# Antibody mutations against a Peribacillus DUF2508 protein

The target was a DUF2508 domain-containing protein from Peribacillus, possibly just one domain of it. Its site was helical, with V54, Y56, F57, Y58 and F60 lying among the basic residues R50, K55, R61 and K64.

The binder was an antibody Fv, numbered sequentially along each chain. All structures and mutation effects were computed predictions, not measurements.

Target sequence: MFFRKKKRLRNEFNEALIEELEQLKRNWHNQKSLLEKSVDPSEEVIAQARLAEVKYFYLFREVKRRNVHIQR

Starting Fv, the initial lead: VH: QVQLQESGPGLVKPSETLSVTCTVSGGSSDIRHYIWGWIRQPPGKGLEWIGSILYGDITSYNPSLKSRVTISVDTSKNQFSLKLSSVTAADTAVYYCARLEIVADEDNPDDAVGFIDHWGQGTLVTVSS VL: DIQMTQSPSTLSASVGDSVTITCRASQSISNALAWYQQKPGKAPKLLIYKASTLQSGVPSRFSGSGSGTEFTLTISSLQPDDFATYYCQQDFGTLFTFGQGTKLEIK

Predicted structure:
């Protein structure tokens, strides 16, 4: 019982991280598409696209680090 | 031309908590838009990465320090801070704040590479009884 | 855990010389390597990222090469301003690590 409860809580935490990562990926693709379709993008549009990219890559690396530990 | 400036007490007693704050100013300085990090350098020695933070409390810490490190952001002051608990003489170092960049092939986040594009001037923190 | 080893630890050279500093990784890091220059009493400064990409504003006499486990920083036609300590840094996998440094001294 105790072992199953701990494993289930870990899985729910990882599912939340994976869902957040997928949301950031969708936002990154959306922002990239908006930038690519812009004729004369403002500095704000460029910054938002870059921020979406940075958020996704940073979280991707952090999730990868945590997933290595979970395999134990 | 982003500018990073460390501030904090230069002397900390053993077993206490070391605290350093980085104030970010100048162009491209909105703390919500970048990855921010801490690096330290003991006198006469090499560089050691402590950790980094992306706005929204997404942190990455050096595993050897993780149990003692907290990095936090204060957006109202455009600052980020380092706390290192339970210090010893081995924690005596120059502490640098930094802005990190990450670049990658758009289709492959596994190829993302992080590096430091701007450094603060550093502040010496001495741990002394 | 990826360990970075720099060689030599200290290098003596004269203005006008060309020098090469080596950084070796304990396992392949692809091109996930950066080089920094640090002068005494100053913060480090980025020179090169992604093994060979020169940072904006860095003189073209600095160049980087390598992939996998062996990387070099080459400084051609040394200037007085180039005498400093150089660090490599990897960012592959799970840990951000620096080499131990190479001090470039005036002969």
């Amino acid at each position: 019982m105790f072992f199953r409860k701990k494993k289930r809580l870990r899985n729910e935490f990882n599912e939340a991280l994976i869902e957040e990562l997928e949301q950031l990926k969708r936002n990154w693709h959306n922002q990239k598409s908006l930038l690519e379709k812009s004729v004369d993008p403002s500095e704000e549009v460029i910054a938002q696209a870059r921020l979406a990219e940075v958020k996704y890559f940073y979280l991707f690396r952090e999730v990868k680090r945590r997933n290595v530990h979970i395999q134990r | 031309q982003v500018q990073l400036q460390e501030s904090g007490p230069g002397l900390v007693k053993p077993s206490e908590t070391l605290s350093v704050t980085c104030t970010v100013s100048g162009g491209s300085s909105d703390i919500r838009h970048y990855i921010w990090g801490w690096i330290r350098q003991p006198p006469g020695k090499g560089l050691e990465w402590i950790g980094s933070i992306l706005y929204g409390d997404i942190t990455s810490y050096n595993p050897s320090l993780k149990s003692r490190v907290t990095i936090s952001v204060d957006t109202s002051k455009n600052q980020f801070s380092l706390k290192l608990s339970s210090v010893t003489a081995a924690d005596t170092a120059v502490y640098y704040c930094a802005r990190l960049e990450i670049v990658a092939d758009e289709d492959n986040p596994d190829d993302a590479v992080g590096f430091i594009d701007h450094w603060g001037q550093g502040t010496l923190v001495t741990v002394s009884s | 855990d990826i360990q970075m080893t720099q060689s030599p630890s200290t290098l003596s050279a004269s203005v006008g010389d060309s020098v090469t500093i080596t950084c070796r990784a304990s396992q392949s890091i692809s091109n996930a390597l950066a080089w920094y220059q640090q002068k005494p009493g100053k913060a480090p400064k980025l020179l090169i990222y992604k093994a060979s990409t020169l940072q904006s504003g860095v003189p073209s006499r600095f160049s980087g090469s390598g992939s996998g486990t062996e990387f070099t920083l080459t400084i051609s036609s040394l200037q007085p301003d180039d005498f400093a300590t150089y660090y490599c840094q990897q960012d592959f996998g799970t840990l951000f690590t620096f080499g131990q440094g190479t001090k470039l001294e005036i002969k």

## Round 1

Heavy-chain H33->V and I102->V were combined with light-chain G93->L. H33 had grazed target Q48 and L51, I102 had rested on target V54 and F57, and G93 had lacked steady contact.

The predicted effect was positive, and this variant became the current lead. V33 packed against target A47, R50 and L51, V102 made a backbone hydrogen bond with target R50, and L93 covered target F57 and R61. Heavy-chain R32 gained a salt bridge to target E44, while heavy-chain S52 lost its hydrogen bond to target Y58. Added nonpolar contact probably helped, though no mutation was tested alone.

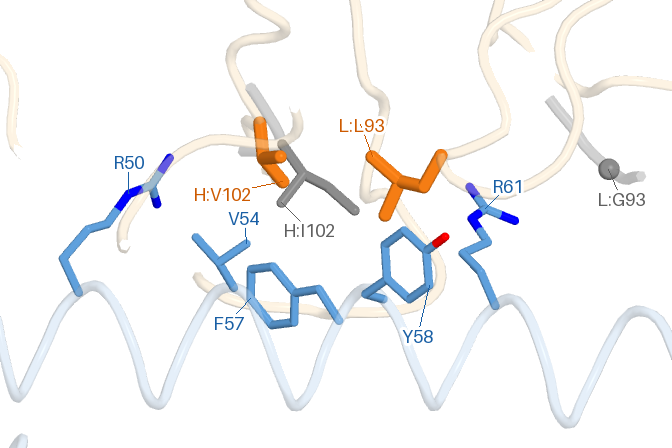
Heavy-chain I102->V and light-chain G93->L (old side chains gray, new orange) beside target R50, F57 and R61 (blue). Only one of the repeated predictions is pictured each time, with dashes for its possible hydrogen bonds; the text follows the consensus of the predictions, so the two can differ.

## Round 2

This round made heavy-chain Y55->W and E101->M and light-chain L93->Y. Y55 had touched target L51, E101 had paired with target R50, and L93 had contacted target F57 and R61.

The variant was expected to be a much weaker binder and was dropped. It could not be placed reliably on the target. Methionine could not replace the salt bridge, and the larger rings may have crowded the interface.

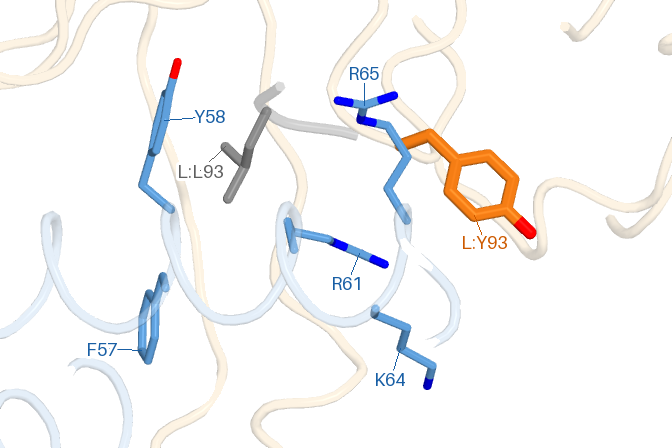
Light-chain L93->Y, overlaid on the lead's pose, near target F57, Y58 and R61.

## Round 3

Heavy-chain P109->L and A112->M accompanied light-chain T94->A. P109 had nestled against target Y56, F57 and F60. A112 had touched target F57 and made a backbone hydrogen bond with target R61, while T94 had met target Y58 and E62.

The set was predicted to be severely damaging, so the lead stood. With the binding position uncertain, one possible explanation was that CDR-H3 needed proline's rigidity and alanine's small size.

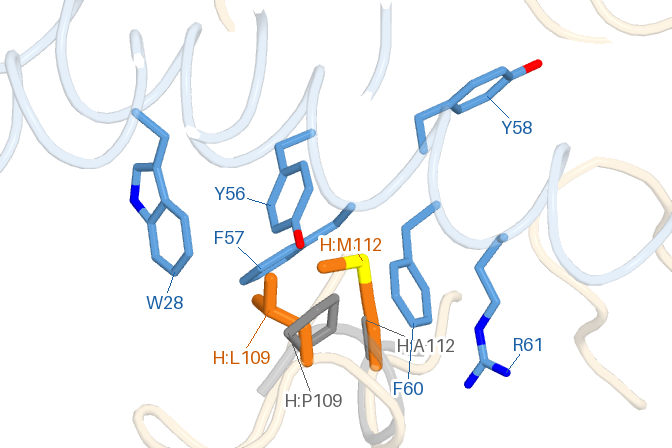
Heavy-chain P109->L and A112->M, overlaid on the lead's pose, near target Y56, F57, F60 and R61.

## Round 4

Next came heavy-chain P109->S and D110->G with light-chain T94->P. P109 had faced the target's aromatic cluster, and T94 target Y58 and E62. D110 had contributed packing on target F60, a backbone hydrogen bond with target R61 and a salt bridge to target K64.

These mutations were expected to hurt badly and were discarded. No dependable complex emerged. Serine and glycine may have loosened CDR-H3, besides removing nonpolar surface and a charge pair.

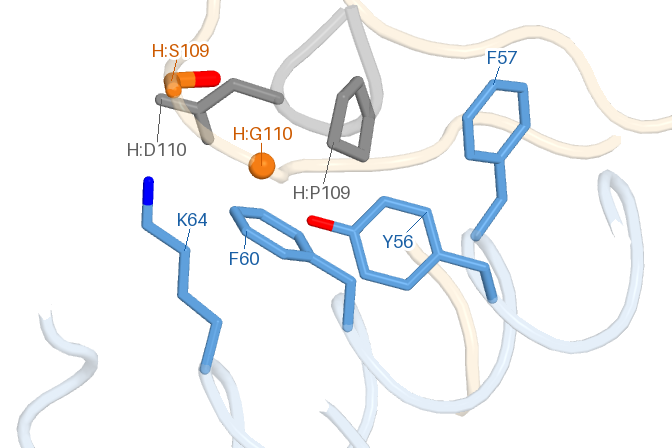
Heavy-chain D110->G and P109->S, overlaid on the lead's pose, near target Y56, F57, F60 and K64.

## Round 5

Heavy-chain I35->F and A112->D were paired with light-chain L93->Y. I35 had contacted target V54 and Y58, while A112 and L93 had both adjoined target F57 and R61.

The predicted effect was strongly negative, leaving the lead unchanged and the new contacts unresolved. Aspartate might have suited the arginine, but burying its charge against a phenylalanine could have been costly, as could the added rings.

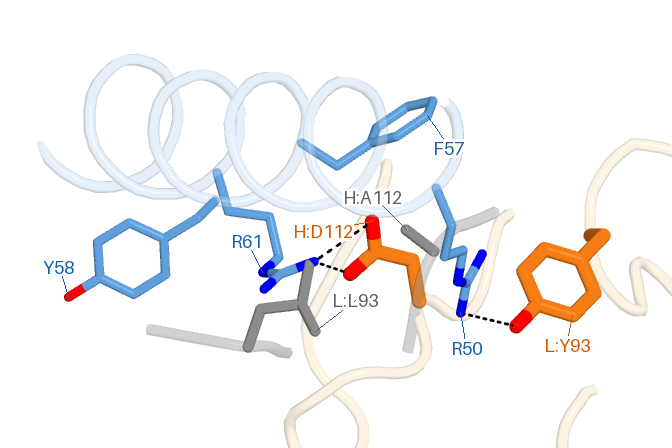
Heavy-chain A112->D and light-chain L93->Y near target F57, Y58 and R61.

## Round 6

The heavy-chain mutations were V33->L, L54->S and D110->N. V33 had lain against target A47, R50 and L51, L54 against target V54, K55 and Y58, and D110 against target F60, R61 and K64.

A far weaker binder was expected, and the lead was retained. The variant's placement was unclear. Serine offered little nonpolar surface and asparagine lacked the charge to pair with target K64, so either could have contributed.

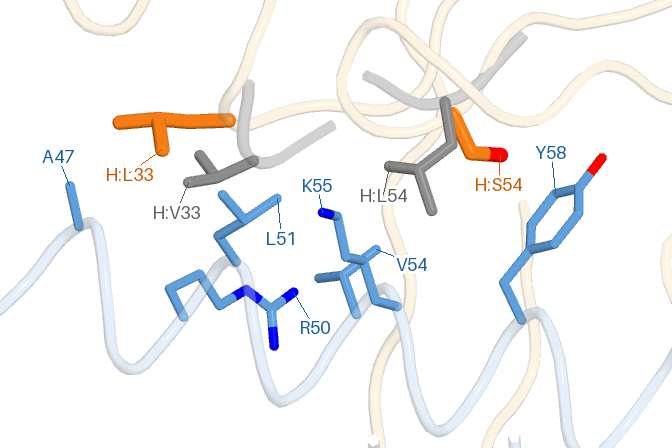
Heavy-chain V33->L and L54->S, overlaid on the lead's pose, near target R50, L51, V54 and Y58.

## Round 7

Heavy-chain R32->T and V102->Y altered the residues that had formed a salt bridge with target E44 and a backbone hydrogen bond with target R50, respectively.

The pair was predicted to be highly damaging and was set aside. No trustworthy arrangement was found. Threonine gave up the positive charge, and tyrosine may have been too large to keep the loop against the helix.

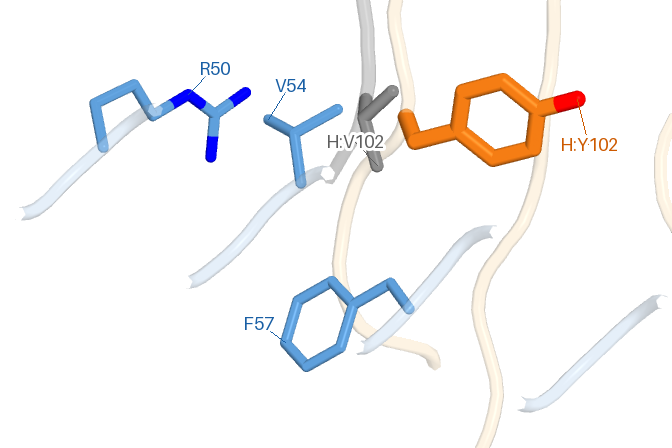
Heavy-chain V102->Y, overlaid on the lead's pose, near target R50, V54 and F57.

## Round 8

Heavy-chain L54->W, P109->Q and A112->Y joined light-chain F92->D. L54 had covered target V54, K55 and Y58, P109 and A112 had shared target F57, and F92 had leaned on target R61.

The combination was expected to hurt greatly, and the lead stayed. Its fit was unresolved. Tryptophan and tyrosine may have overfilled their spaces, and an acid introduced near target R61 did not rescue the design.

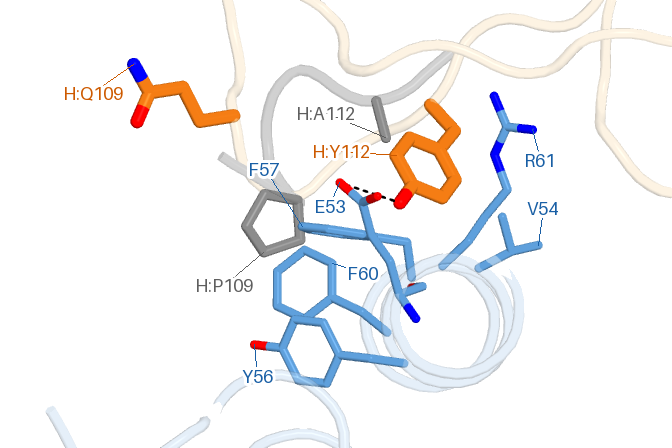
Heavy-chain A112->Y and P109->Q near target Y56, F57, F60 and R61.

## Round 9

Heavy-chain L54->I came with light-chain F92->Y. The leucine had contacted target V54, K55 and Y58, and the phenylalanine target R61.

Although both mutations were conservative, the predicted effect was sharply negative, and neither was kept. Without a reliable complex, contacts offered no explanation. Isoleucine's branch near the backbone or tyrosine's hydroxyl may have fitted poorly.

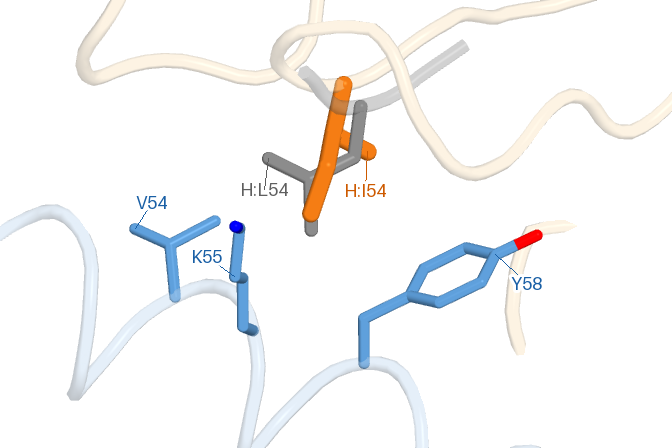
Heavy-chain L54->I near target V54, K55 and Y58.

## Round 10

Heavy-chain V102->I restored the starting residue, alongside heavy-chain V103->T and P109->L. V102 had hydrogen-bonded to target R50, V103 had made no lasting contact, and P109 had met target Y56, F57 and F60.

The variant was expected to be a weaker binder and did not replace the lead. Its position was uncertain. The proline's loss was again a plausible cause, though it was not isolated.

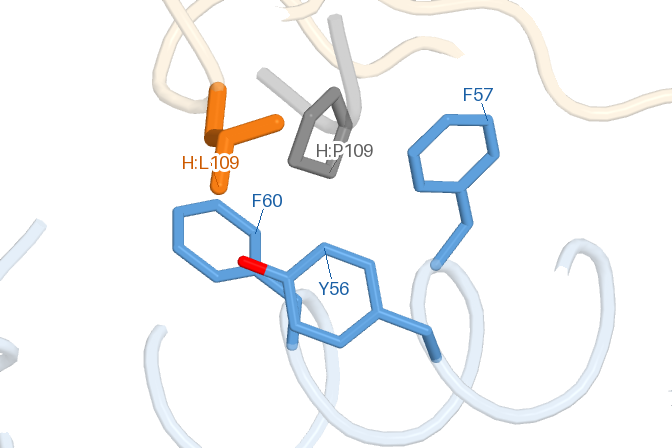
Heavy-chain P109->L near target Y56, F57 and F60.

## Round 11

This heavy-chain set comprised I35->L, E101->Y, A104->F and D110->F. I35 had touched target V54 and Y58, and A104 target F57. E101 and D110 had paired with target R50 and K64, respectively.

It was predicted to be very damaging and was abandoned. No convincing complex formed. Trading charge pairs for bulky rings probably suited this partly basic surface poorly.

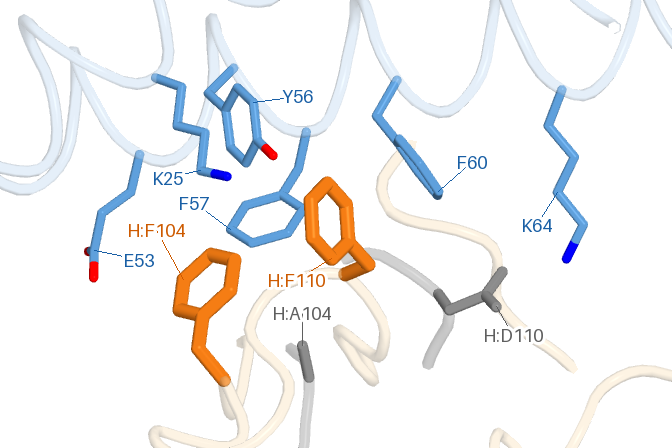
Heavy-chain D110->F and A104->F near target F57, F60 and K64.

## Round 12

Heavy-chain D30->F was tried with light-chain F92->Y. D30 had only brushed target A47, while F92 had rested on target R61.

The predicted effect was heavily negative, so the lead held. The new contacts could not be established. F92->Y had also featured in round 9, making its hydroxyl a suspect, although D30->F could have been responsible.

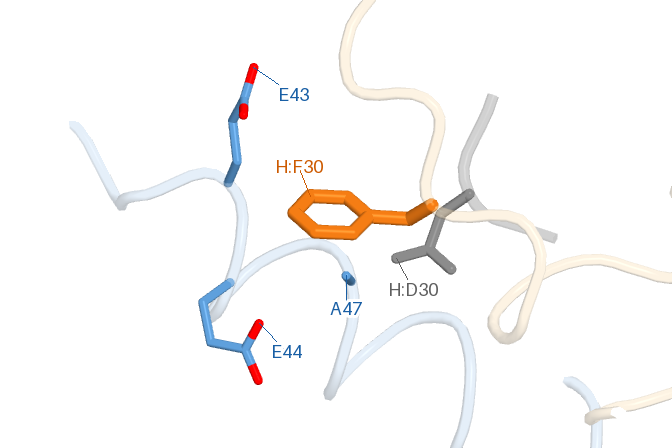
Heavy-chain D30->F near target E43, E44 and A47.

## Round 13

Heavy-chain L100->T and A104->G both lay in CDR-H3. L100 had made no consistent target contact, and A104 had packed against target F57.

The pair was predicted to be advantageous and was carried forward as the current lead. T100 still had no steady contact, and G104 only skimmed target E53 and F57. However, heavy-chain V102 now packed against target V54 and F57, and heavy-chain S60 gained a hydrogen bond to target Y58. The smaller residues may have let the loop settle better.

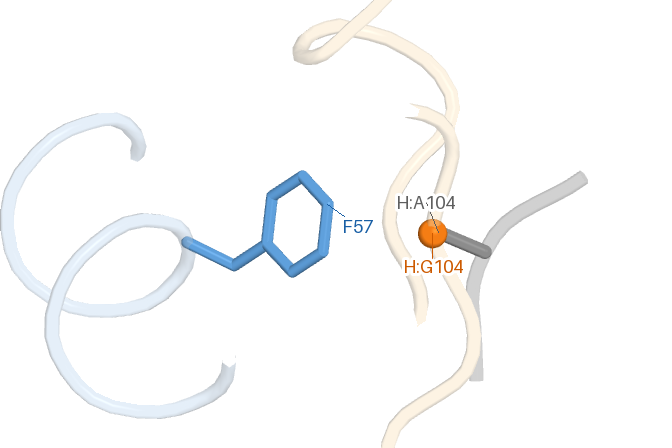
Heavy-chain A104->G beside target F57.

## Round 14

Heavy-chain L54->F, I58->N and S60->H, all in CDR-H2, came with light-chain F92->L. L54 had contacted target V54, K55 and Y58, and I58 the latter two. S60 had hydrogen-bonded to target Y58, and F92 had touched target R61.

This variant was expected to be a stronger binder and became the current lead. F54 kept leucine's contacts and also reached target L51. N58 and H60 both packed on target Y58, with N58 making a backbone hydrogen bond to it and H60 hydrogen-bonding to both it and target E62. L92 stayed against target R61.

Broader packing and added polar contacts plausibly outweighed heavy-chain D30's new proximity to the like-charged target E44 and light-chain T94's lost contact with target E62. Individual contributions remained unknown.

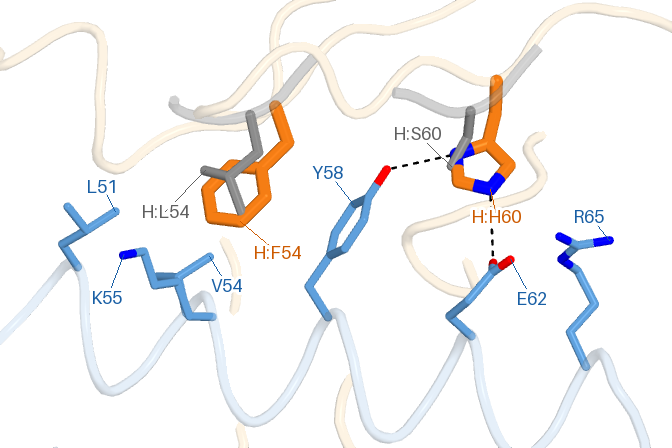
Heavy-chain L54->F and S60->H near target L51, V54, K55, Y58 and E62.

## Round 15

Heavy-chain N58->M, H60->R and D105->V followed. N58 and H60 had held target Y58, H60 had also bonded to target E62, and D105 had grazed target F57.

They were expected to hurt substantially and were not adopted. The complex became uncertain. The longer side chains may have disrupted the hydrogen bonds around target Y58, even though arginine could in principle have paired with target E62.

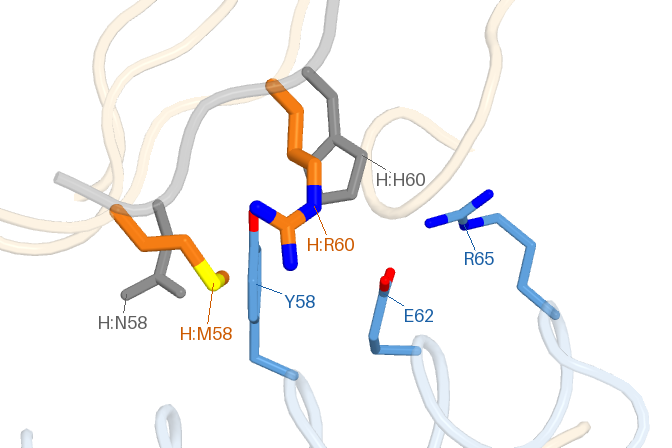
Heavy-chain H60->R and N58->M, overlaid on the lead's pose, near target Y58, E62 and R65.

## Final design and target preferences

The best design came from round 14 and combined the mutations of rounds 1, 13 and 14: VH: QVQLQESGPGLVKPSETLSVTCTVSGGSSDIRVYIWGWIRQPPGKGLEWIGSIFYGDNTHYNPSLKSRVTISVDTSKNQFSLKLSSVTAADTAVYYCARTEVVGDEDNPDDAVGFIDHWGQGTLVTVSS VL: DIQMTQSPSTLSASVGDSVTITCRASQSISNALAWYQQKPGKAPKLLIYKASTLQSGVPSRFSGSGSGTEFTLTISSLQPDDFATYYCQQDLLTLFTFGQGTKLEIK

It was predicted to be a much stronger binder than the start, with moderate confidence in its interface. Its unmutated heavy-chain E106 also reached target K25, W28 and H29 and formed a salt bridge with target K32.

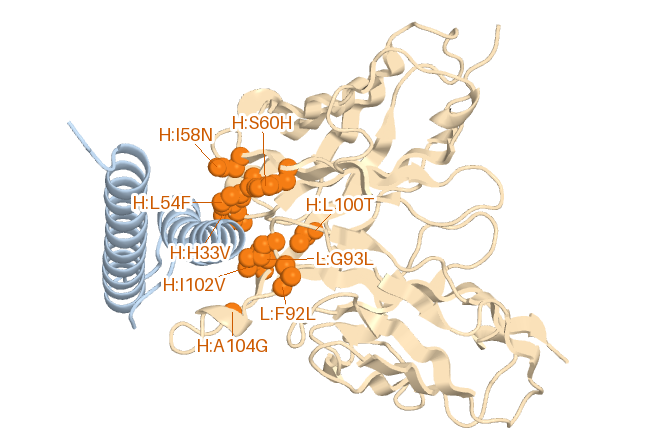
The final complex, with the target pale blue, the binder pale orange and side chains differing from the start as orange spheres.

The predictions favored well-fitted nonpolar side chains over target L51, V54, F57 and Y58: heavy-chain V33, I35, F54 and V102, and light-chain L93. They favored compact heavy-chain G104, P109 and A112 around target F57, and light-chain L92 against target R61. Heavy-chain N58 and H60 supplied hydrogen bonds at target Y58. Complementary charges bordered this core, with heavy-chain R32, E101, E106 and D110 facing target E44, R50, K32 and K64, respectively.

The predictions disfavored variants that removed salt bridges, replaced heavy-chain P109, enlarged heavy-chain A112 or put tyrosine at light-chain 92 or 93. Shape seemed to matter beyond hydrophobicity, since phenylalanine at heavy-chain 54 appeared in an improved design while isoleucine and tryptophan did not. Because mutations always came in groups, these preferences remained inferences.